Editing a minibinder against a streptococcal HAD superfamily hydrolase

The starting design is a 74-residue minibinder, and its target is a HAD superfamily hydrolase from Streptococcus.

Target sequence: MGLIQLGKCFTGDLLEQDIISQGIALKRGARQLLTFLKSKGYLLALATSSAPDRAVKILSQHDLLNFFDEMVFGTEVERGKPHPDIFLTACHRLGVVPKEVLIFEDSEAGLQSAYAAGAAAICIPDMKVPAPEILELASAVYSDLEEALDYFQSEINIKPSHLQ

Starting binder: MRPFPYRMRFDFEDNRGRRLVAEGRLSSPRLLPFFLRLALERVAEIFGDGEVVAITARLYDASGRLVFEERYRR

Predicted structure:
Amino acid sequence: MGLIQLGKCFTGDLLEQDIISQGIALKRGARQLLTFLKSKGYLLALATSSAPDRAVKILSQHDLLNFFDEMVFGTEVERGKPHPDIFLTACHRLGVVPKEVLIFEDSEAGLQSAYAAGAAAICIPDMKVPAPEILELASAVYSDLEEALDYFQSEINIKPSHLQ
Amino acid sequence: MRPFPYRMRFDFEDNRGRRLVAEGRLSSPRLLPFFLRLALERVAEIFGDGEVVAITARLYDASGRLVFEERYRR
Repeated sequence: MGLIQLGKCFTGDLLEQDIISQGIALKRGARQLLTFLKSKGYLLALATSSAPDRAVKILSQHDLLNFFDEMVFGTEVERGKPHPDIFLTACHRLGVVPKEVLIFEDSEAGLQSAYAAGAAAICIPDMKVPAPEILELASAVYSDLEEALDYFQSEINIKPSHLQ
Repeated sequence: MRPFPYRMRFDFEDNRGRRLVAEGRLSSPRLLPFFLRLALERVAEIFGDGEVVAITARLYDASGRLVFEERYRR
């Protein structure tokens, strides 16, 4: 019996979309969140619909490639999002089960894919906000990755315990 | 955006009998394991030489009702 926090799947579509649209700009808070998660010993995976060459090039240009313990590309799976295939493959490569995983996603198809895989998801909406019924599949919604990081860092208050 | 209808509480005890409590809000029970890990790391830093030997994880809904409890002891 125990709570297991072994790994997280992180979609490259979220990071790659920002990089492509502005050339070099990352989503706000991306590097800080990845740095934080690695410092806490989380396993990180990239699960992207992009081709390997493009994804690796962009991540390398931003010095983000080394954050990821595993990468899964859309060309490696039979069914793309909203099917769970890409996330199930990522979980398998990380050696974790989906219920141990937190997925960051910005799209309806990505949220549906995470739900179908049985993993928890945090939604970081981009240009198009998912429909309310699709947002209900997410465990949390934040405007950017900096807000997600702030939640992880600041929500817990620690104090001495008195007799209870 | 999403409300935080749950409150989480983790009780830690080290091998010297010291006790710490970590509390916070939670939007979904699915996030509880991730916050337990974060809390444990911070508590371990505070205990320093002490080793955590007992953990009680509790989750309360918006009405204050206990809806999840797990205990771990070495």

All structures and outcomes here come from computation, with nothing measured by experiment.

The binder's second strand pairs with the target's C-terminal stretch, backbone to backbone at Asn157, Lys159 and Ser161. On that strand, Arg25 forms a salt bridge with target Glu155. The binder's first helix lays Leu31, Phe34, Phe35 and Leu38 against a largely hydrophobic surface that includes target Phe36, Leu102, Tyr151 and Phe152. Each step edits the best binder so far, called the parent, and is compared with it.

Step 1. Changing leucine 20 to valine, serine 28 to proline and leucine 31 to tyrosine makes the design far less likely to bind, by the model. In the parent, Leu20 touches target Ile158, Ser28 touches target Ser139, and Leu31 rests on target Leu102 and Ser139. The variant has no reliable placement, so the cause is unresolved.

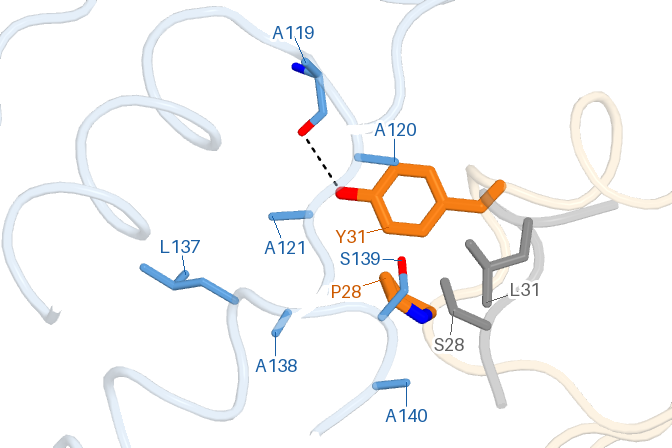
Leucine 31 to tyrosine and serine 28 to proline near target Ala120 and Ser139, with old side chains gray, new ones orange and target residues blue. The close-ups each come from a single predicted structure, whose polar contacts are dashed; the discussion ignores those that don't recur across predictions.

Step 2. With valine 21 to tyrosine, arginine 25 to tyrosine and arginine 30 to phenylalanine, predicted affinity is much lower. The originals contact target Lys159, Glu155 and Gly118, respectively. Aromatic rings cannot reproduce the arginines' charged interactions, but with no dependable pose, no single edit can be blamed.

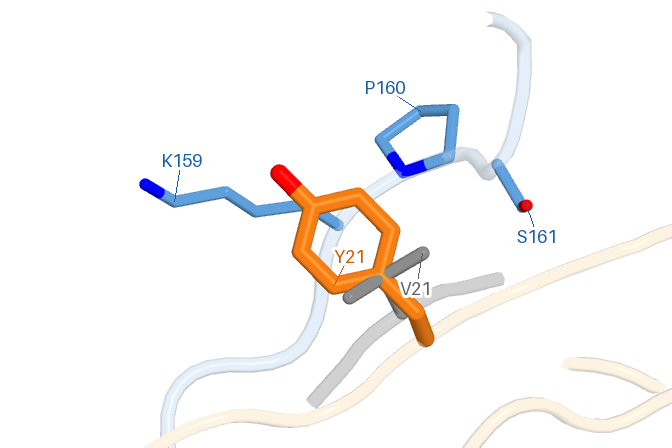
Valine 21 to tyrosine beside target Lys159, Pro160 and Ser161.

Step 3. Leucine 38 to arginine is disfavored by the calculation. The helix leucine lies against target Phe36, Lys40 and Phe152. Arginine hydrogen-bonds to the Phe152 backbone and reaches target Gln153 and Ile156, but leaves Phe36 and Lys40. A long, charged side chain probably suits this hydrophobic spot poorly.

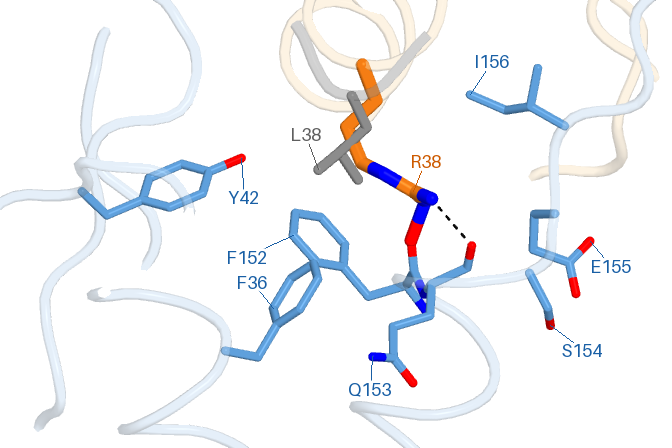
Leucine 38 to arginine among target Phe36, Phe152, Gln153 and Ile156.

Step 4. Leucine 40 to valine leaves predicted affinity about the same, and the parent stays. Neither side chain at this helix position touches the target consistently, although binder Phe34 shifts its contacts.

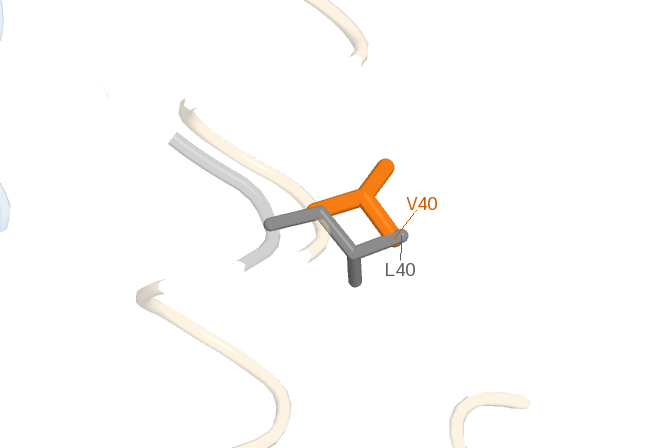
Leucine 40 to valine, with no target residue near enough to draw.

Step 5. The variant with leucine 38 to methionine and glutamate 70 to proline is predicted to bind worse. Met38 keeps target Phe36 and Phe152 but loses Lys40, while Pro70 gives up a contact with target Met1. Proline also lacks the backbone NH used in strand pairing, so either edit could be responsible.

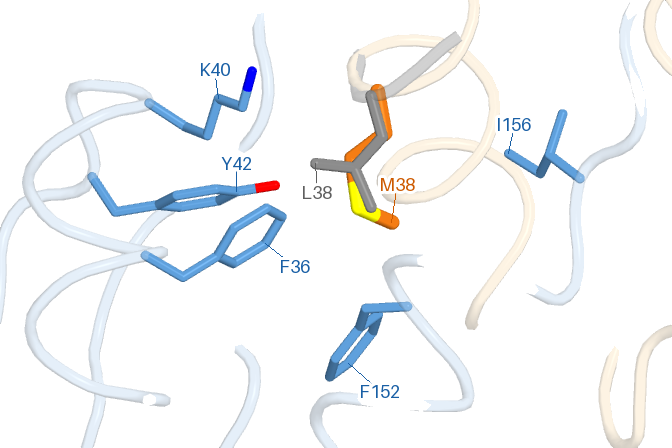
Leucine 38 to methionine near target Phe36, Lys40 and Phe152.

Step 6. Together, leucine 20 to valine, glycine 24 to tyrosine and glutamate 70 to aspartate are strongly disfavored by the calculation. Gly24, in the pairing strand, only grazes target Glu155, and a ring there may crowd the fold or the interface. That remains a guess, since the model finds no convincing pose.

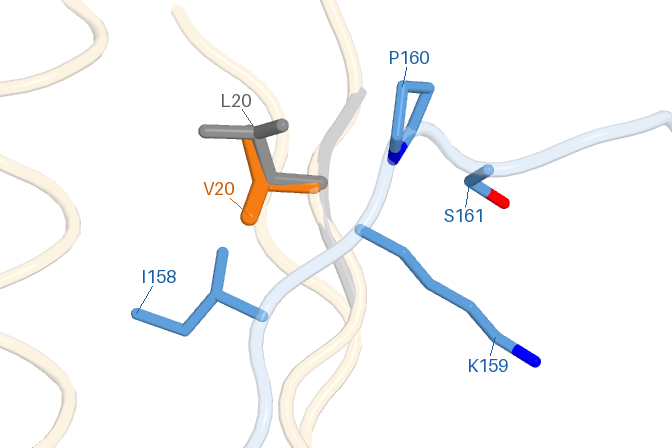
Leucine 20 to valine near target Ile158, with the variant laid onto the earlier design's pose.

Step 7. Predicted affinity is lower with leucine 20 to valine, arginine 25 to glutamate and leucine 26 to isoleucine. Glu25 keeps the backbone hydrogen bonds to target Tyr151 and Glu155, but swaps the Glu155 salt bridge for a pair of like charges. The shorter Val20 hardly reaches target Ile158, and Ile26 stays marginal. Repulsion and thinner packing may both contribute.

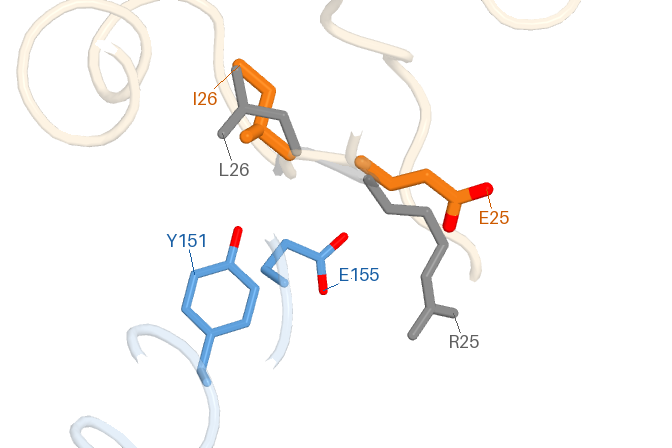
Arginine 25 to glutamate and leucine 26 to isoleucine beside target Tyr151 and Glu155.

Step 8. Changing phenylalanine 4 to leucine and glutamate 41 to aspartate gives a design predicted to bind better, which becomes the parent. Leu4, in the N-terminal loop, still lies against target Tyr151, and binder Arg2 gains a contact with target Val141. The shorter Asp41 loses the salt bridge to target Lys40, so that pair appears dispensable. The contacts do not clearly explain the gain.

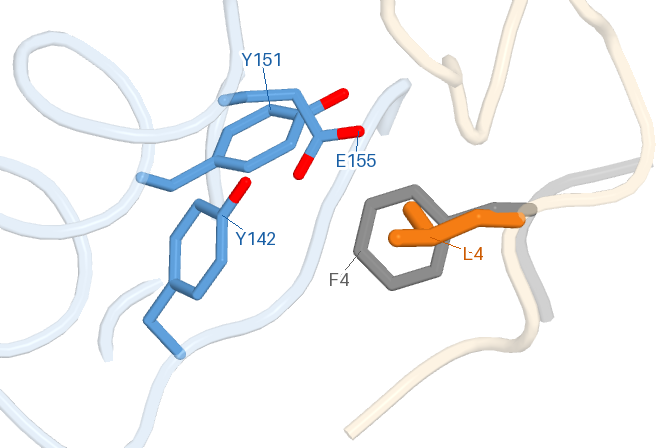
Phenylalanine 4 to leucine near target Tyr142, Tyr151 and Glu155.

Step 9. Phenylalanine 35 to tyrosine with leucine 38 to tyrosine is predicted to bind much worse. Tyr35 loses target Tyr151, and Tyr38 leaves target Tyr42 and hydrogen-bonds to the Gln153 backbone. Binder Arg25 also loses both backbone hydrogen bonds to the target. The added bulk and hydroxyls may displace the neighboring strand.

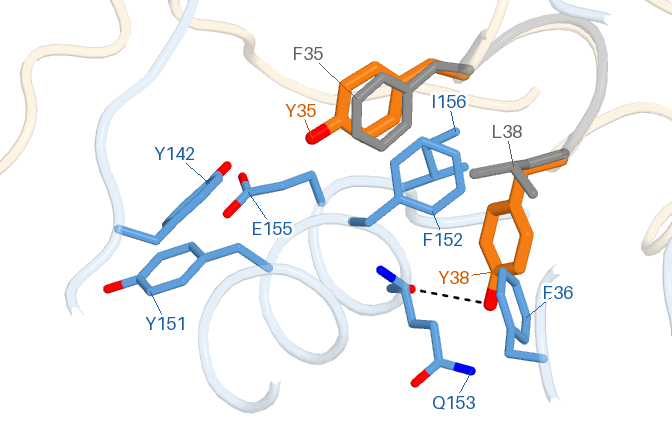
Leucine 38 to tyrosine and phenylalanine 35 to tyrosine near target Phe36, Tyr151, Phe152 and Gln153.

Step 10. The calculation favors proline 5 to arginine, leucine 40 to valine and arginine 42 to methionine, and all three carry forward. On the helix, Met42 trades arginine's hydrogen bond to the target Ile156 backbone for packing against Ile156, and keeps Ile158. A flexible nonpolar chain plausibly suits those isoleucines. However, Val40 now touches target Met1 and the Arg25 salt bridge to target Glu155 is regained, so credit cannot be assigned. Arg5 has no lasting target contact.

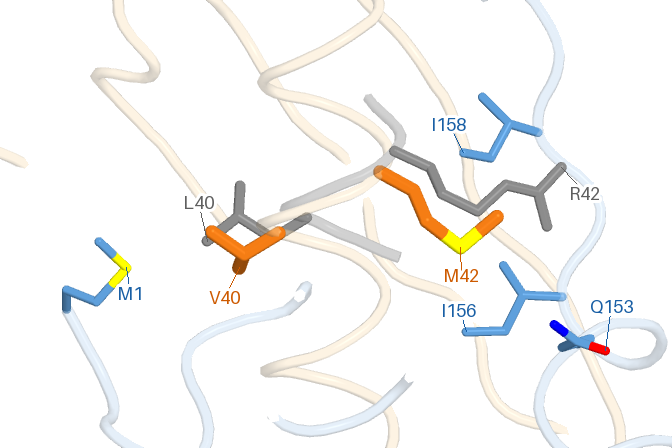
Arginine 42 to methionine and leucine 40 to valine with target Met1, Ile156 and Ile158.

Step 11. With leucine 20 to methionine, the design is about as likely to bind, by the model, so Leu20 stays. Methionine keeps target Ile158 and extends to Lys159 and Pro160, but the wider contact brings no evident benefit.

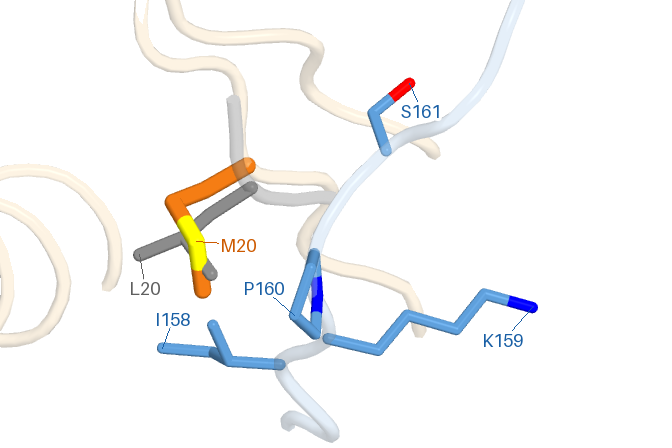
Leucine 20 to methionine along target Ile158, Lys159 and Pro160.

Step 12. For proline 33 to leucine, phenylalanine 34 to methionine and arginine 37 to tryptophan, predicted affinity is far lower. Leu33 loses proline's contact with target Ile4. Met34 keeps target Tyr42, Leu102 and Phe152 but drops Leu37, while Trp37 adds target Leu6. Losing the Phe34 ring may loosen the helix's fit, though these modest contact changes hardly explain so large a drop.

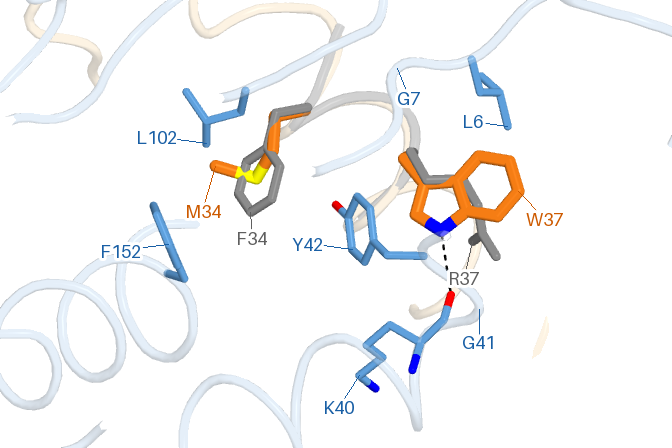
Phenylalanine 34 to methionine and arginine 37 to tryptophan near target Leu6, Tyr42, Leu102 and Phe152.

Step 13. Alanine 39 to arginine plus tyrosine 72 to phenylalanine is far less likely to bind, by the model. Arg39 presses on target Ile156, which alanine only brushed, while binder Phe35 loses that isoleucine and Arg25 loses its salt bridge. Position 72 makes no regular target contact either way. Crowding at 39 is plausible but not isolated.

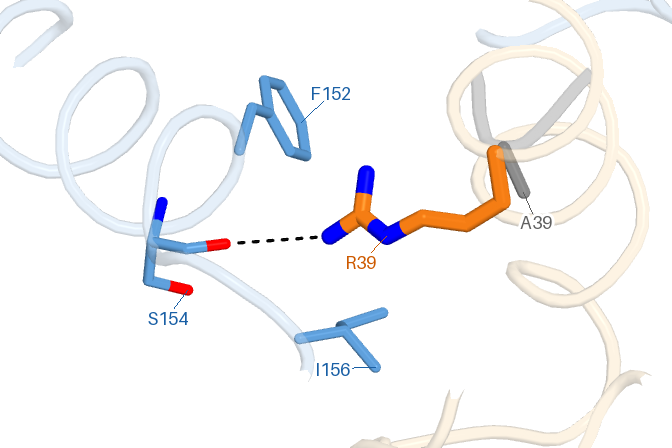
Alanine 39 to arginine near target Phe152, Ser154 and Ile156.

Step 14. Changing leucine 4 to phenylalanine and arginine 30 to glutamine is predicted to weaken binding. The restored Phe4 touches target Tyr151, as leucine does. Gln30 exchanges a hydrogen bond to the target Gly118 backbone for one to Ser139, and binder Phe34 slips off target Leu37 and Phe152. This fits a preference for Leu4, Arg30 or both.

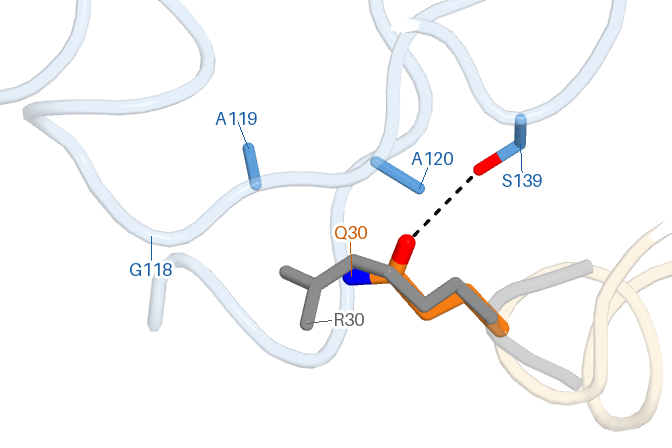
Arginine 30 to glutamine beside target Gly118, Ala120 and Ser139.

Step 15. Methionine 8 to tyrosine is more likely to bind, by the model, and joins the parent. On the first strand, methionine scarcely reaches target Ile156, whereas tyrosine hydrogen-bonds to the target Glu155 backbone. Binder Leu4 gains a contact with Glu155, and Glu23 adds a hydrogen bond to target Asn157. The hydroxyl probably helps secure the start of the paired stretch.

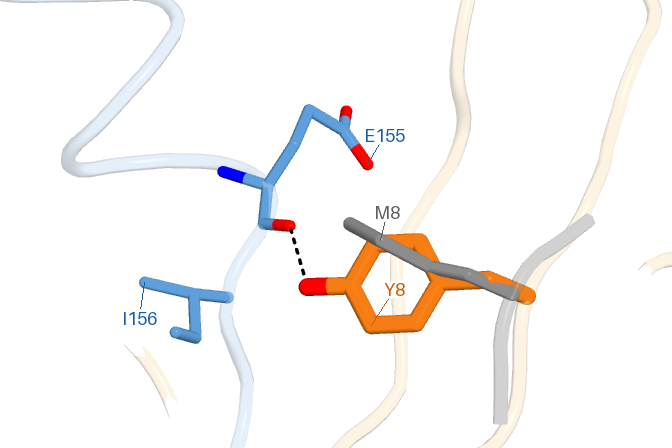
Methionine 8 to tyrosine beside target Glu155 and Ile156.

Step 16. Arginine 25 to methionine is predicted to bind far worse. Methionine keeps the backbone hydrogen bond to target Tyr151 but loses the salt bridge and every other contact with Glu155. Binder Leu4 and Phe35 lose Glu155 too. This single edit suggests that arginine's positive charge organizes the region, consistent with the tyrosine and glutamate variants.

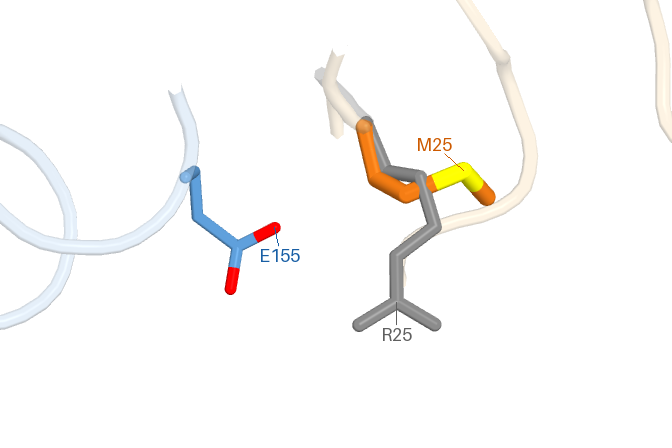
Arginine 25 to methionine beside target Glu155.

Step 17. The calculation strongly disfavors leucine 26 to alanine. Both residues only skim target Tyr151, yet binder Tyr8 loses its hydrogen bond, Leu4 loses target Glu155, and Glu23 loses its added bond to target Asn157. The effect looks indirect: leucine's bulk may support the binder's own packing and so position its neighbors.

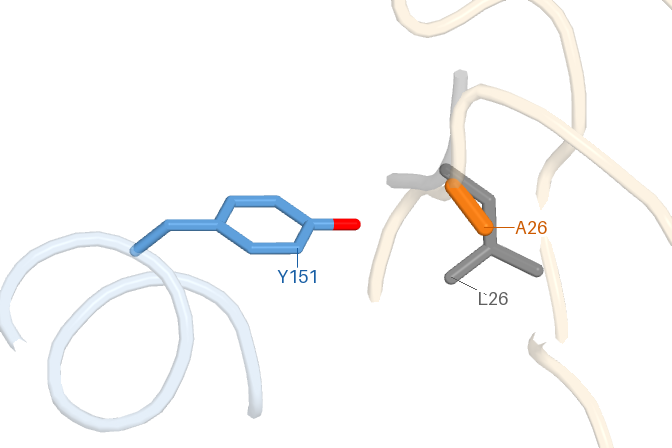
Leucine 26 to alanine near target Tyr151.

The best design is the one from step 15, carrying Leu4, Arg5, Tyr8, Val40, Asp41 and Met42. It is predicted to bind far better than the start, with a confidently modelled interface.

Final binder: MRPLRYRYRFDFEDNRGRRLVAEGRLSSPRLLPFFLRLAVDMVAEIFGDGEVVAITARLYDASGRLVFEERYRR

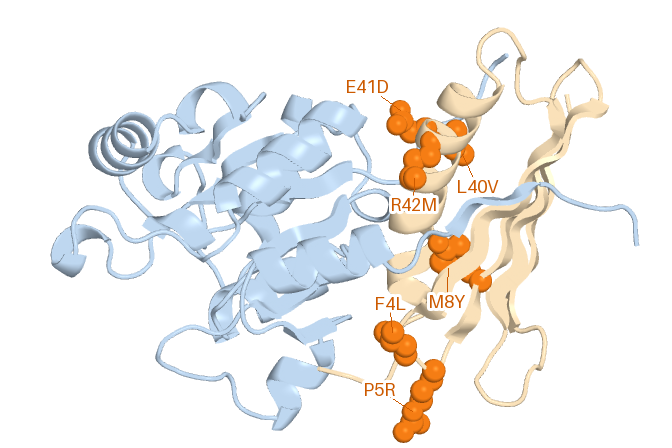
The whole final complex, with the target pale blue, the binder pale orange and side chains that differ from the start as orange spheres.

The predictions favor a binder that pairs its strand with the target's C-terminal stretch through positions 19, 21 and 23, and holds target Glu155 with a positive Arg25 and a hydrogen-bonding Tyr8. On the helix, they favor Phe34, Phe35 and Leu38 against the surface around target Phe36, Tyr42, Tyr151 and Phe152. Nonpolar side chains at 20, 42, 43 and 46 cover target Ile158, with leucine or methionine about equal at 20. Leu4, Asp41 and Met42 arrived in favored combinations, so their individual worth is uncertain.

The clearest things to avoid, by the model, are removing the positive charge at 25, placing arginine at 38 and shrinking Leu26 to alanine. Tyrosines at 35 and 38, arginine at 39 and valine at 20 are also suspect, though each appears only alongside other edits.